Side-chain edits to a nanobody against a DUF6968 domain-containing protein

The target is a DUF6968 domain-containing protein from Sphingomonadales, or possibly one domain of it.

Target sequence: MKTPSDVGDIVASRIFDREDGKVSLSFHKPGPYPDPELDADPDDPPWRCFYTIAFPDGETKRSYSVGIDSIQALLLAFAGAMQALQYVGDGTPTRRPPLQWLGEDDLGLSIRHFE

Starting nanobody, numbered sequentially along the chain: QVQLQESGGGLVQAGGSLRLSCAASGGKRRIYAMAWFRQAPGKAREFAAGILWGGDYTDYEDSVKGRFTISRDNAKNTMYLQMNSLKPEDTAVYYCAATTRFLVLGLSKEKKYDYWGKGTQVTVSS

A model of the two together, with the target as the first chain:
């Protein structure tokens, strides 16, 4: 089944709690994202990872991040998704209602750098 | 290669607003992130706000959170900084910066940006 703009299959997801209902987040399989006019090496393109969010009020969001490989695209997608869960991405910062995961304010999307 | 041109600076009274623009042109390479840095007289240049070119991630220096909003228009290859509730301590030369190298978190690190504009002066009078 092809999604709009071929975002790829869902490979991971999480449900968050908000006062007005559930917020769902899905990450999609990273894929090559070539642009022969812009790529430094056309045979080694960057990678793109889409993520989608559904909010209880019916709003949906589809976005992506770009990395040097599929892992970096995923890592940056976690960072982008965490931001998108908390803020509306227009020209003025508007905080979204707060979320929790497992009863905690930490949404569990941060990867520790210090091991 | 990549050329960055800032505009929108000027003189404004405290409490006022300005909108800075940074147009990117001339490059054959993808821009992966852009940022605004600022340098007040006699001080080191410091990060103000940064944005990934794909996706939703932005970052702000603590003193500007809630007052400044970074955004982009990828079709126009232009980044913006909406500055509201301006204070005299916001007075600085504001520099647009961009990188064509991948960043692994850390939009605030000056050394990761390869391309810089000439800067635009923002002066906030009391």
């Amino acid at each position: 089944m092809k999604t709009p703009s071929d975002v790829g299959d869902i490979v991971a997801s999480r449900i968050f709690d908000r006062e007005d209902g559930k917020v769902s987040l899905s990450f999609h399989k990273p894929g090559p994202y070539p642009d022969p006019e812009l790529d430094a090496d056309p045979d080694d393109p960057p990678w793109r990872c889409f993520y989608t969010i559904a909010f209880p009020d019916g709003e949906t969001k589809r976005s992506y991040s770009v990395g040097i490989d599929s892992i970096q695209a995923l890592l940056l997608a976690f960072a982008g998704a965490m931001q998108a869960l908390q803020y509306v991405g227009d020209g003025t910062p508007t905080r979204r209602p707060p979320l929790q995961w497992l009863g905690e304010d930490d949404l569990g999307l941060s990867i520790r750098h210090f091991e | 290669q990549v050329q960055l041109q800032e505009s929108g600076g000027g003189l404004v009274q405290a409490g006022g607003s300005l909108r800075l623009s940074c147009a990117a042109s001339g490059g054959k390479r993808r821009i992966y992130a852009m940022a605004w840095f600022r340098q007040a007289p006699g001080k080191a240049r410091e990060f103000a706000a940064g944005i990934l070119w794909g996706g939703d991630y932005t970052d702000y220096e603590d003193s500007v959170k809630g007052r400044f909003t970074i955004s982009r228009d990828n079709a126009k290859n232009t980044m913006y900084l909406q500055m509201n509730s301006l204070k005299p301590e916001d007075t600085a030369v504001y520099y647009c910066a961009a990188t064509t190298r991948f960043l692994v978190l850390g939009l605030s690190k000056e050394k990761k940006y390869d391309y810089w504009g000439k800067g635009t002066q923002v002066t906030v009078s009391s």

Nothing here rests on a measurement, as every structure and every effect on binding is a computed prediction.

The first step puts leucine in place of Trp53, in the binder's CDR2, and the variant is predicted to be a better binder than the starting design. The tryptophan has no steady contact with the target, whereas the leucine packs against Val66 on a target strand. The smaller, more flexible side chain probably reaches a nonpolar patch that the rigid indole cannot use. Although the binder's Arg30 loses touch with the target's Leu38, the edit is kept, and this variant becomes the incumbent, the best design so far.

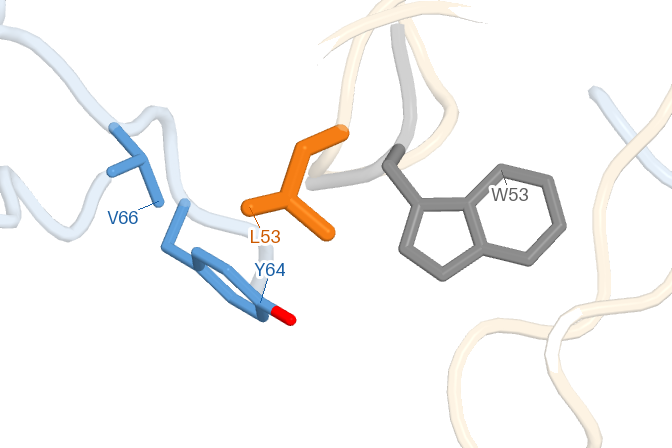
Leucine in place of Trp53 beside Tyr64 and Val66, with the old side chain gray, the new one orange and the target's residues blue. The close-ups each come from a single predicted structure, whose polar contacts are dashed; the text follows the consensus of the predictions, so the two can differ.

If glutamate is put in place of Tyr57, also in CDR2, binding is predicted to fall sharply. The tyrosine rests against Ala79 and Gln83 on a target helix. The glutamate variant yields no reliable bound arrangement, so its contacts cannot be read, but a negative charge may be poorly tolerated against this largely nonpolar surface. The incumbent stands.

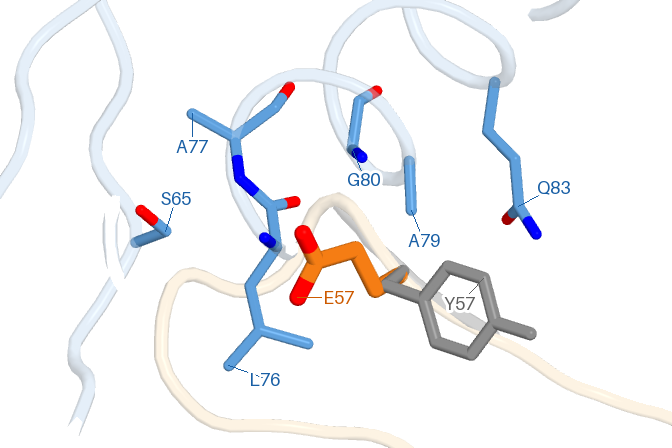
Glutamate in place of Tyr57, laid onto the earlier pose near the target's Ser65, Leu76, Ala79 and Gln83.

With glutamine in place of Arg29, in CDR1, the binder is expected to grip the target about as well as before. The arginine only grazes the target's Leu38 and Ala40, and the glutamine only grazes Leu38. The neighbouring Arg30 gains packing on the target's Leu38 and Pro46, to no evident benefit. Position 29 appears too peripheral for its charge to matter much, and the edit is not adopted.

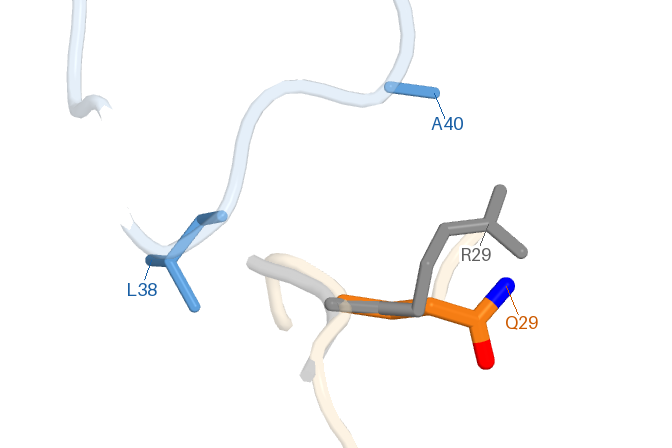
Glutamine in place of Arg29, with the target's Leu38 and Ala40.

The variant with tryptophan in place of Gly54, in CDR2, is predicted to be a far worse binder than the incumbent. The glycine lies lightly against the target's Tyr64. The tryptophan packs on Leu38 and Val66, but the binder shifts, and its Arg30 loses its hold on the target's Tyr33 and its salt bridge to Asp39. The binder's Asp56 also comes close to the like-charged Asp90 of the target. There seems to be no room for the ring in the original pose, and glycine stays.

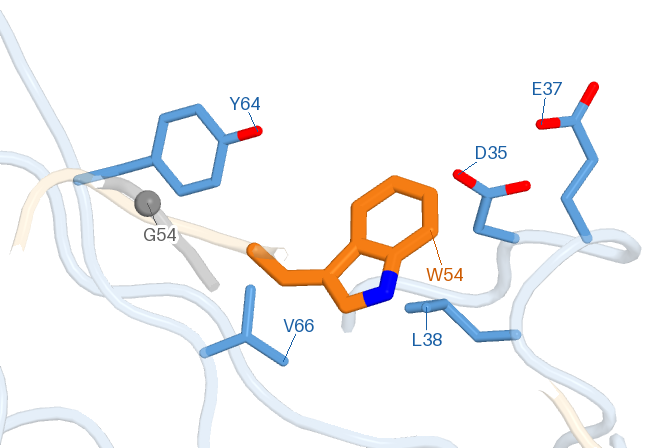
Tryptophan in place of Gly54, with the target's Asp35, Glu37, Leu38, Tyr64 and Val66.

If leucine is put in place of Phe102, in CDR3, computed binding goes up. The phenylalanine packs on the target's Pro46, Gly67 and Ile68, of which the leucine retains only Ile68. CDR1 meanwhile resettles on an acidic target loop: Arg29 packs on Glu37, and Arg30 exchanges its salt bridge to Asp39 for packing on Asp35 and a hydrogen bond to the backbone of Pro34. The binder's Tyr57 leaves Gln83. The local contacts do not explain the gain, which may come from a smaller side chain letting the other loops seat better. This variant becomes the incumbent.

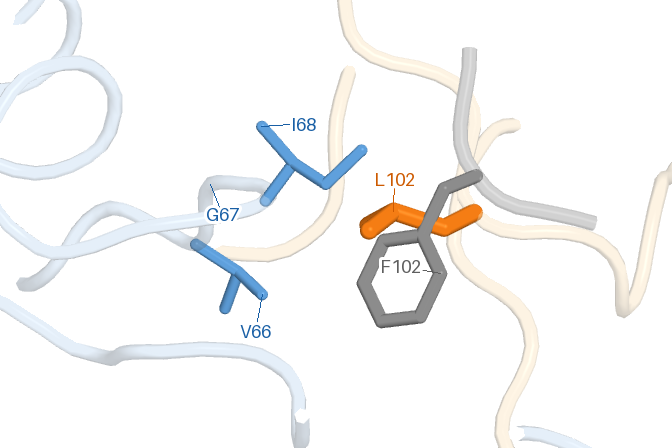
Leucine in place of Phe102 near the target's Val66, Gly67 and Ile68, with the old binder laid onto the new pose.

With asparagine in place of Tyr57, the binder is predicted to grip the target better. In the incumbent, the tyrosine packs on the target's Leu76 and Ala79. The asparagine still packs on Leu76, and adds hydrogen bonds to that residue's backbone and to Ser65, bridging helix and strand. A short, neutral amide can both donate and accept hydrogen bonds, which plausibly suits this junction. The binder's Leu102 also gains contact with Gly67, while its Thr58 gives up a hydrogen bond to Gln83. The edit is carried forward alongside Leu53 and Leu102.

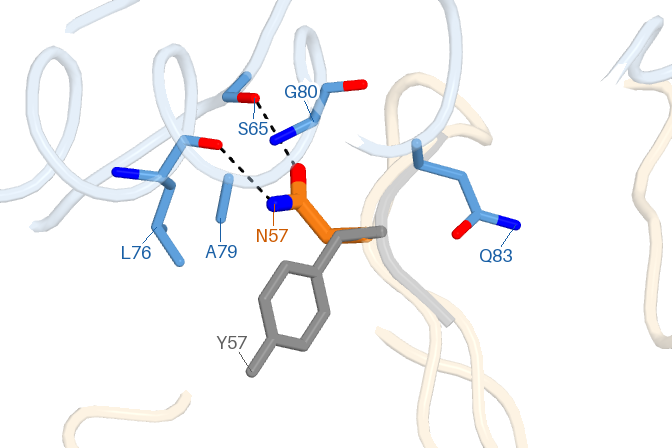
Asparagine in place of Tyr57, with the target's Ser65, Leu76, Ala79, Gly80 and Gln83.

The variant with serine in place of Arg30 is predicted to bind worse than the incumbent. The arginine hydrogen-bonds to the backbone of the target's Tyr33 and Pro34 and packs on Tyr33 and Asp35. The serine instead bonds to Asp35, pairs backbone to backbone with Glu37, and packs on Glu37 and Leu38. New bonds form elsewhere, including a salt bridge from the binder's Arg29 to Asp39, but its Tyr32 releases Asp35 and its Leu53 leaves Tyr64. The arginine's long reach to the Tyr33 end of the loop is apparently worth more than these substitutes, and it is retained.

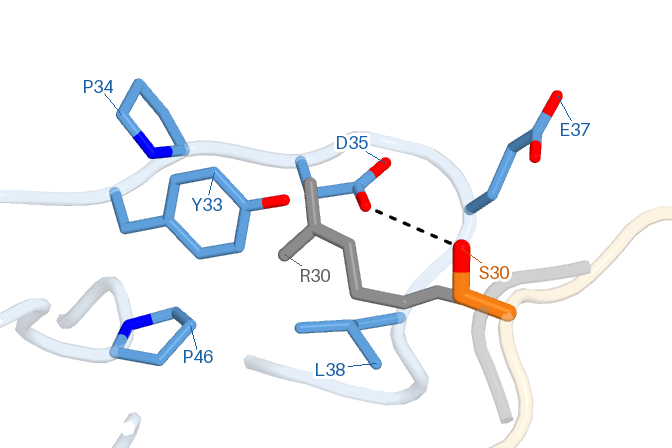
Serine in place of Arg30, with the target's Tyr33, Pro34, Asp35, Glu37, Leu38 and Pro46.

If threonine is put in place of Asn57, binding is expected to go down. The hydrogen bonds to the target's Ser65 and Leu76 disappear, and the threonine merely brushes those residues, Ala79 and Gly80. Being small and polar is evidently not enough, probably because the hydroxyl sits too near the binder's backbone to span the gap as the amide does. Asparagine stays.

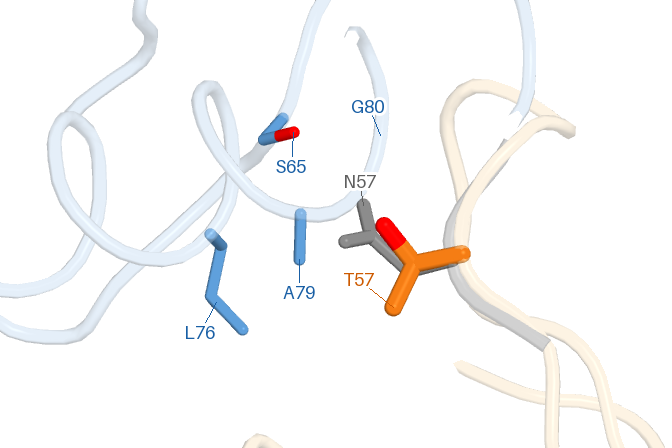
Threonine in place of Asn57, with the target's Ser65, Leu76, Ala79 and Gly80.

With aspartate in place of Asn57, the modelled grip on the target is far worse. The aspartate keeps the bond to Ser65 and the packing on Leu76, but its bond to the helix backbone moves from Leu76 to Gly80. The binder's Arg29 and Arg30 form salt bridges with the target's Asp39 and Asp35, and Arg30 leaves Tyr33. Since aspartate has nearly the shape of asparagine, charge is the likely cause: a carboxylate is costly to remove from water and cannot donate a hydrogen bond. This agrees with the glutamate result, and the edit is rejected.

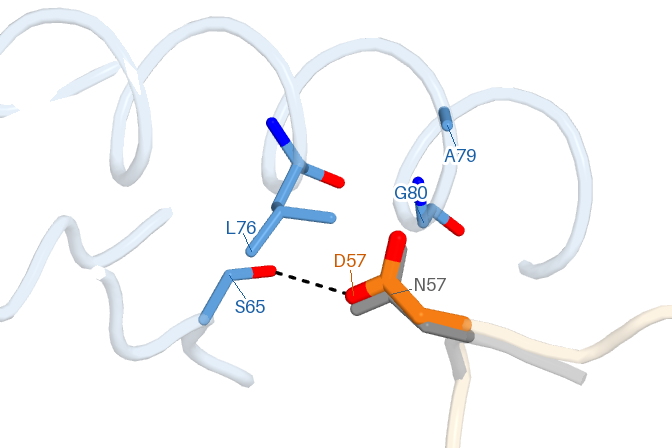
Aspartate in place of Asn57, with the target's Ser65, Leu76, Ala79 and Gly80.

The variant with tyrosine in place of Leu52, in CDR2, is predicted to be a much weaker binder than the incumbent. Both side chains pack on the target's Leu76, but with tyrosine the pose shifts. The binder's Arg29 loses Glu37, and Arg30 abandons Tyr33 for new contacts with Asp35 and Glu37. The larger ring seems to displace the binder while finding no new partner of its own, so leucine remains.

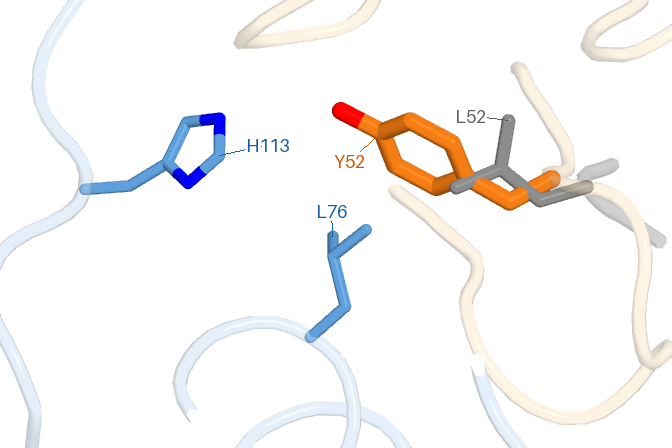
Tyrosine in place of Leu52, with the target's Leu76 and His113.

If valine is put in place of Tyr32, in CDR1, predicted binding drops steeply. The tyrosine hydrogen-bonds to the target's Asp35 and packs on Leu38 and Val66, linking the acidic loop to the strand. No dependable complex emerges for the variant, but valine has neither the hydroxyl nor the length to make that link, which may account for the loss. The incumbent is unchanged.

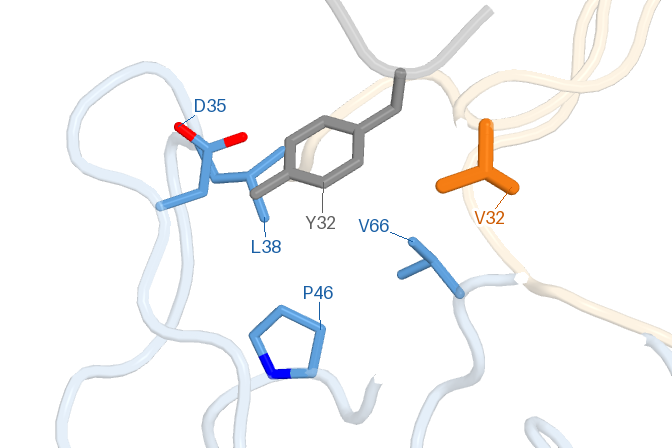
Valine in place of Tyr32, with the target's Asp35, Leu38, Pro46 and Val66.

With glutamate in place of Asp56, in CDR2, the binder is predicted to hold the target about equally well. The aspartate hydrogen-bonds to the target's Tyr51 and Ser63, packs on Tyr51 and Gly80, and forms a salt bridge with Lys61. The longer glutamate keeps the salt bridge and packs on Gly80 and Ala84, but loses the hydrogen bonds, while the framework residue Thr69 leaves the target's Gly91. The exact geometry here seems to matter little, and aspartate is kept.

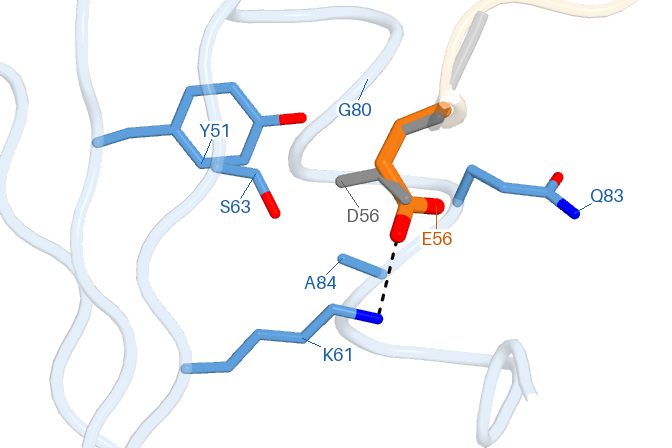
Glutamate in place of Asp56, with the target's Tyr51, Lys61, Ser63, Gly80 and Ala84.

The variant with serine in place of Thr58, in CDR2, is computed to bind worse than the incumbent. The threonine hardly meets the target's Gln83, whereas the serine hydrogen-bonds to it, so the local change does not explain the decline. Farther away, the binder's Arg30 loses the target's Tyr33 and Pro34 as CDR1 forms salt bridges with Asp35 and Asp39. That exchange may outweigh the new bond, and threonine stays.

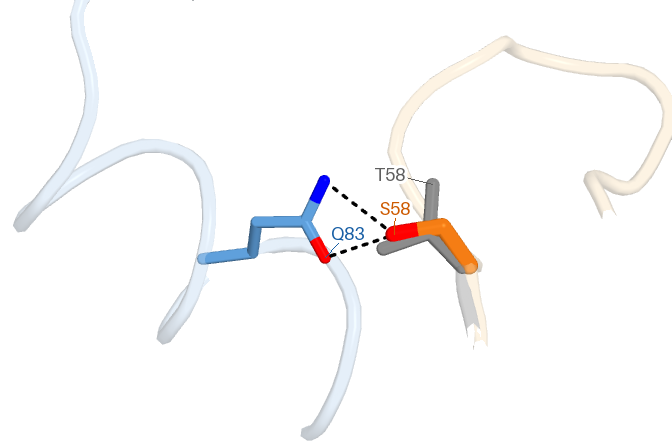
Serine in place of Thr58, with the target's Gln83.

If glutamine is put in place of Asp56, binding is expected to stay flat. The salt bridge to the target's Lys61 goes, as do the contacts with Tyr51 and Ser63, leaving only packing on Gly80. Together with the glutamate variant, this suggests that the aspartate's polar bonds contribute little on balance, perhaps only repaying the cost of shedding water. The incumbent stands.

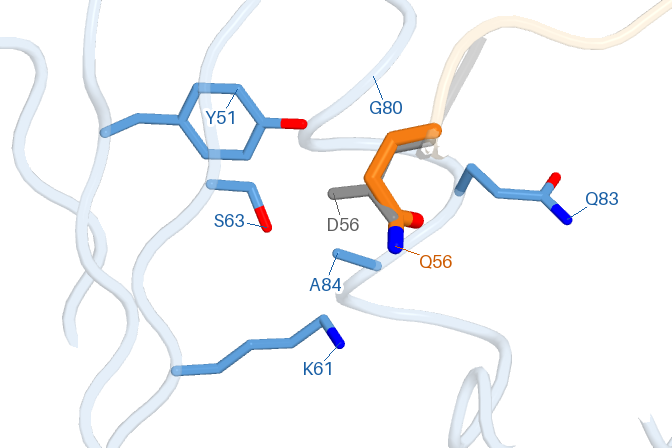
Glutamine in place of Asp56, with the target's Tyr51, Lys61, Ser63 and Gly80.

With isoleucine in place of Leu102, the predicted grip is about the same. In the incumbent, the leucine now packs on the target's Pro46, Gly67 and Ile68, and isoleucine does likewise. Added hydrogen bonds, from the binder's Thr58 to Gln83 and from its Leu103 backbone to Gln72, bring no clear advantage. The patch appears to accept a medium aliphatic side chain with either branching, and leucine is retained.

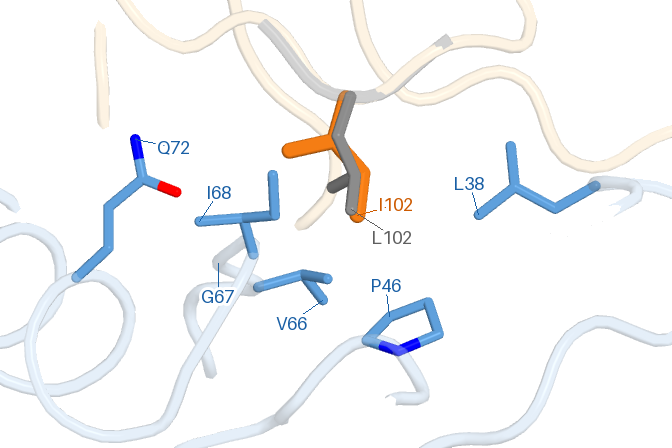
Isoleucine in place of Leu102, with the target's Pro46, Val66, Gly67, Ile68 and Gln72.

The variant with glutamine in place of Leu103, in CDR3, is predicted to be a poorer binder than the incumbent. The leucine only skims the target's Gln72, and the glutamine skims Gln72 and Ile68, which offers no explanation. The effect may be indirect, since the binder's Arg30 again gives up Tyr33 and Pro34, this time for salt bridges with Asp35 and Glu37. The edit is discarded.

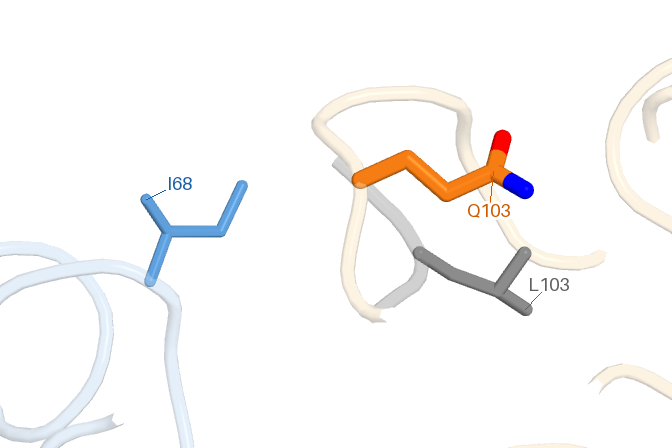
Glutamine in place of Leu103, with the target's Ile68.

If methionine is put in place of Gly54, modelled binding goes down. The glycine's backbone hydrogen-bonds to the target's Ser63 in the incumbent. Methionine loses that bond and packs on Leu38, Tyr64 and Val66, while the pose shifts and the binder's Arg30 leaves Tyr33. As with tryptophan, the added bulk probably prevents CDR2 from lying close to the strand, and glycine is kept.

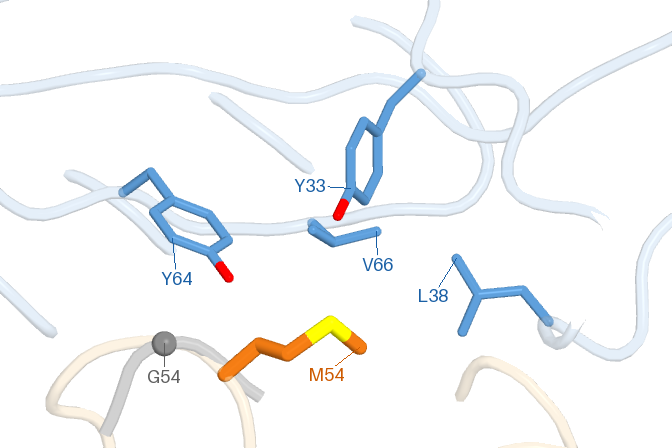
Methionine in place of Gly54, with the target's Tyr33, Leu38, Tyr64 and Val66.

The best design overall therefore carries leucine in place of Trp53, asparagine in place of Tyr57 and leucine in place of Phe102. Its interface is modelled with confidence, and it is predicted to bind far better than the starting nanobody.

Final sequence: QVQLQESGGGLVQAGGSLRLSCAASGGKRRIYAMAWFRQAPGKAREFAAGILLGGDNTDYEDSVKGRFTISRDNAKNTMYLQMNSLKPEDTAVYYCAATTRLLVLGLSKEKKYDYWGKGTQVTVSS

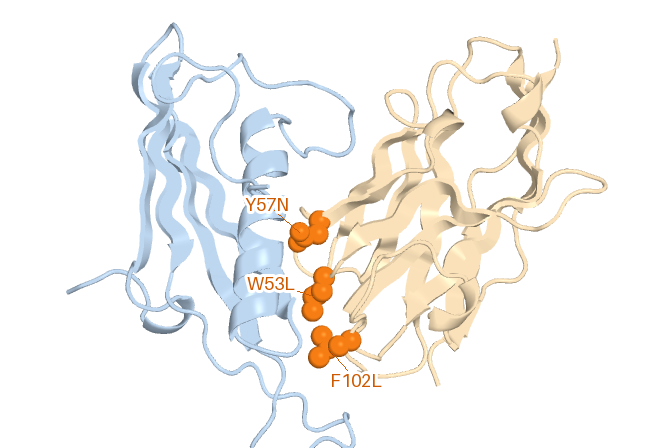
The whole final complex, with the target pale blue, the binder pale orange and the side chains that differ from the start as orange spheres.

Against this target, the predictions favor a compact CDR2 fitted to the strand and helix. It works best with leucine at 52 on the target's Leu76, leucine at 53 near Tyr64 and Val66, glycine at 54 beside Ser63, and a neutral asparagine at 57 bridging Ser65 and the Leu76 backbone. In CDR1 they favor Arg30 reaching the target's Tyr33 and Pro34, and Tyr32 joining Asp35 to Leu38 and Val66. In CDR3, position 102 suits leucine or isoleucine against Pro46, Gly67 and Ile68. Positions 29 and 56 tolerate the polar alternatives tried, whereas Thr58 and Leu103 are best left alone despite their slight contacts.

The predictions disfavor added bulk at 52 or 54, negative charge at 57, and short replacements for Arg30 or Tyr32. Extra salt bridges to the acidic loop are no sign of improvement in themselves, since they repeatedly accompany weaker predicted binding when the binder's Arg30 lets go of the target's Tyr33.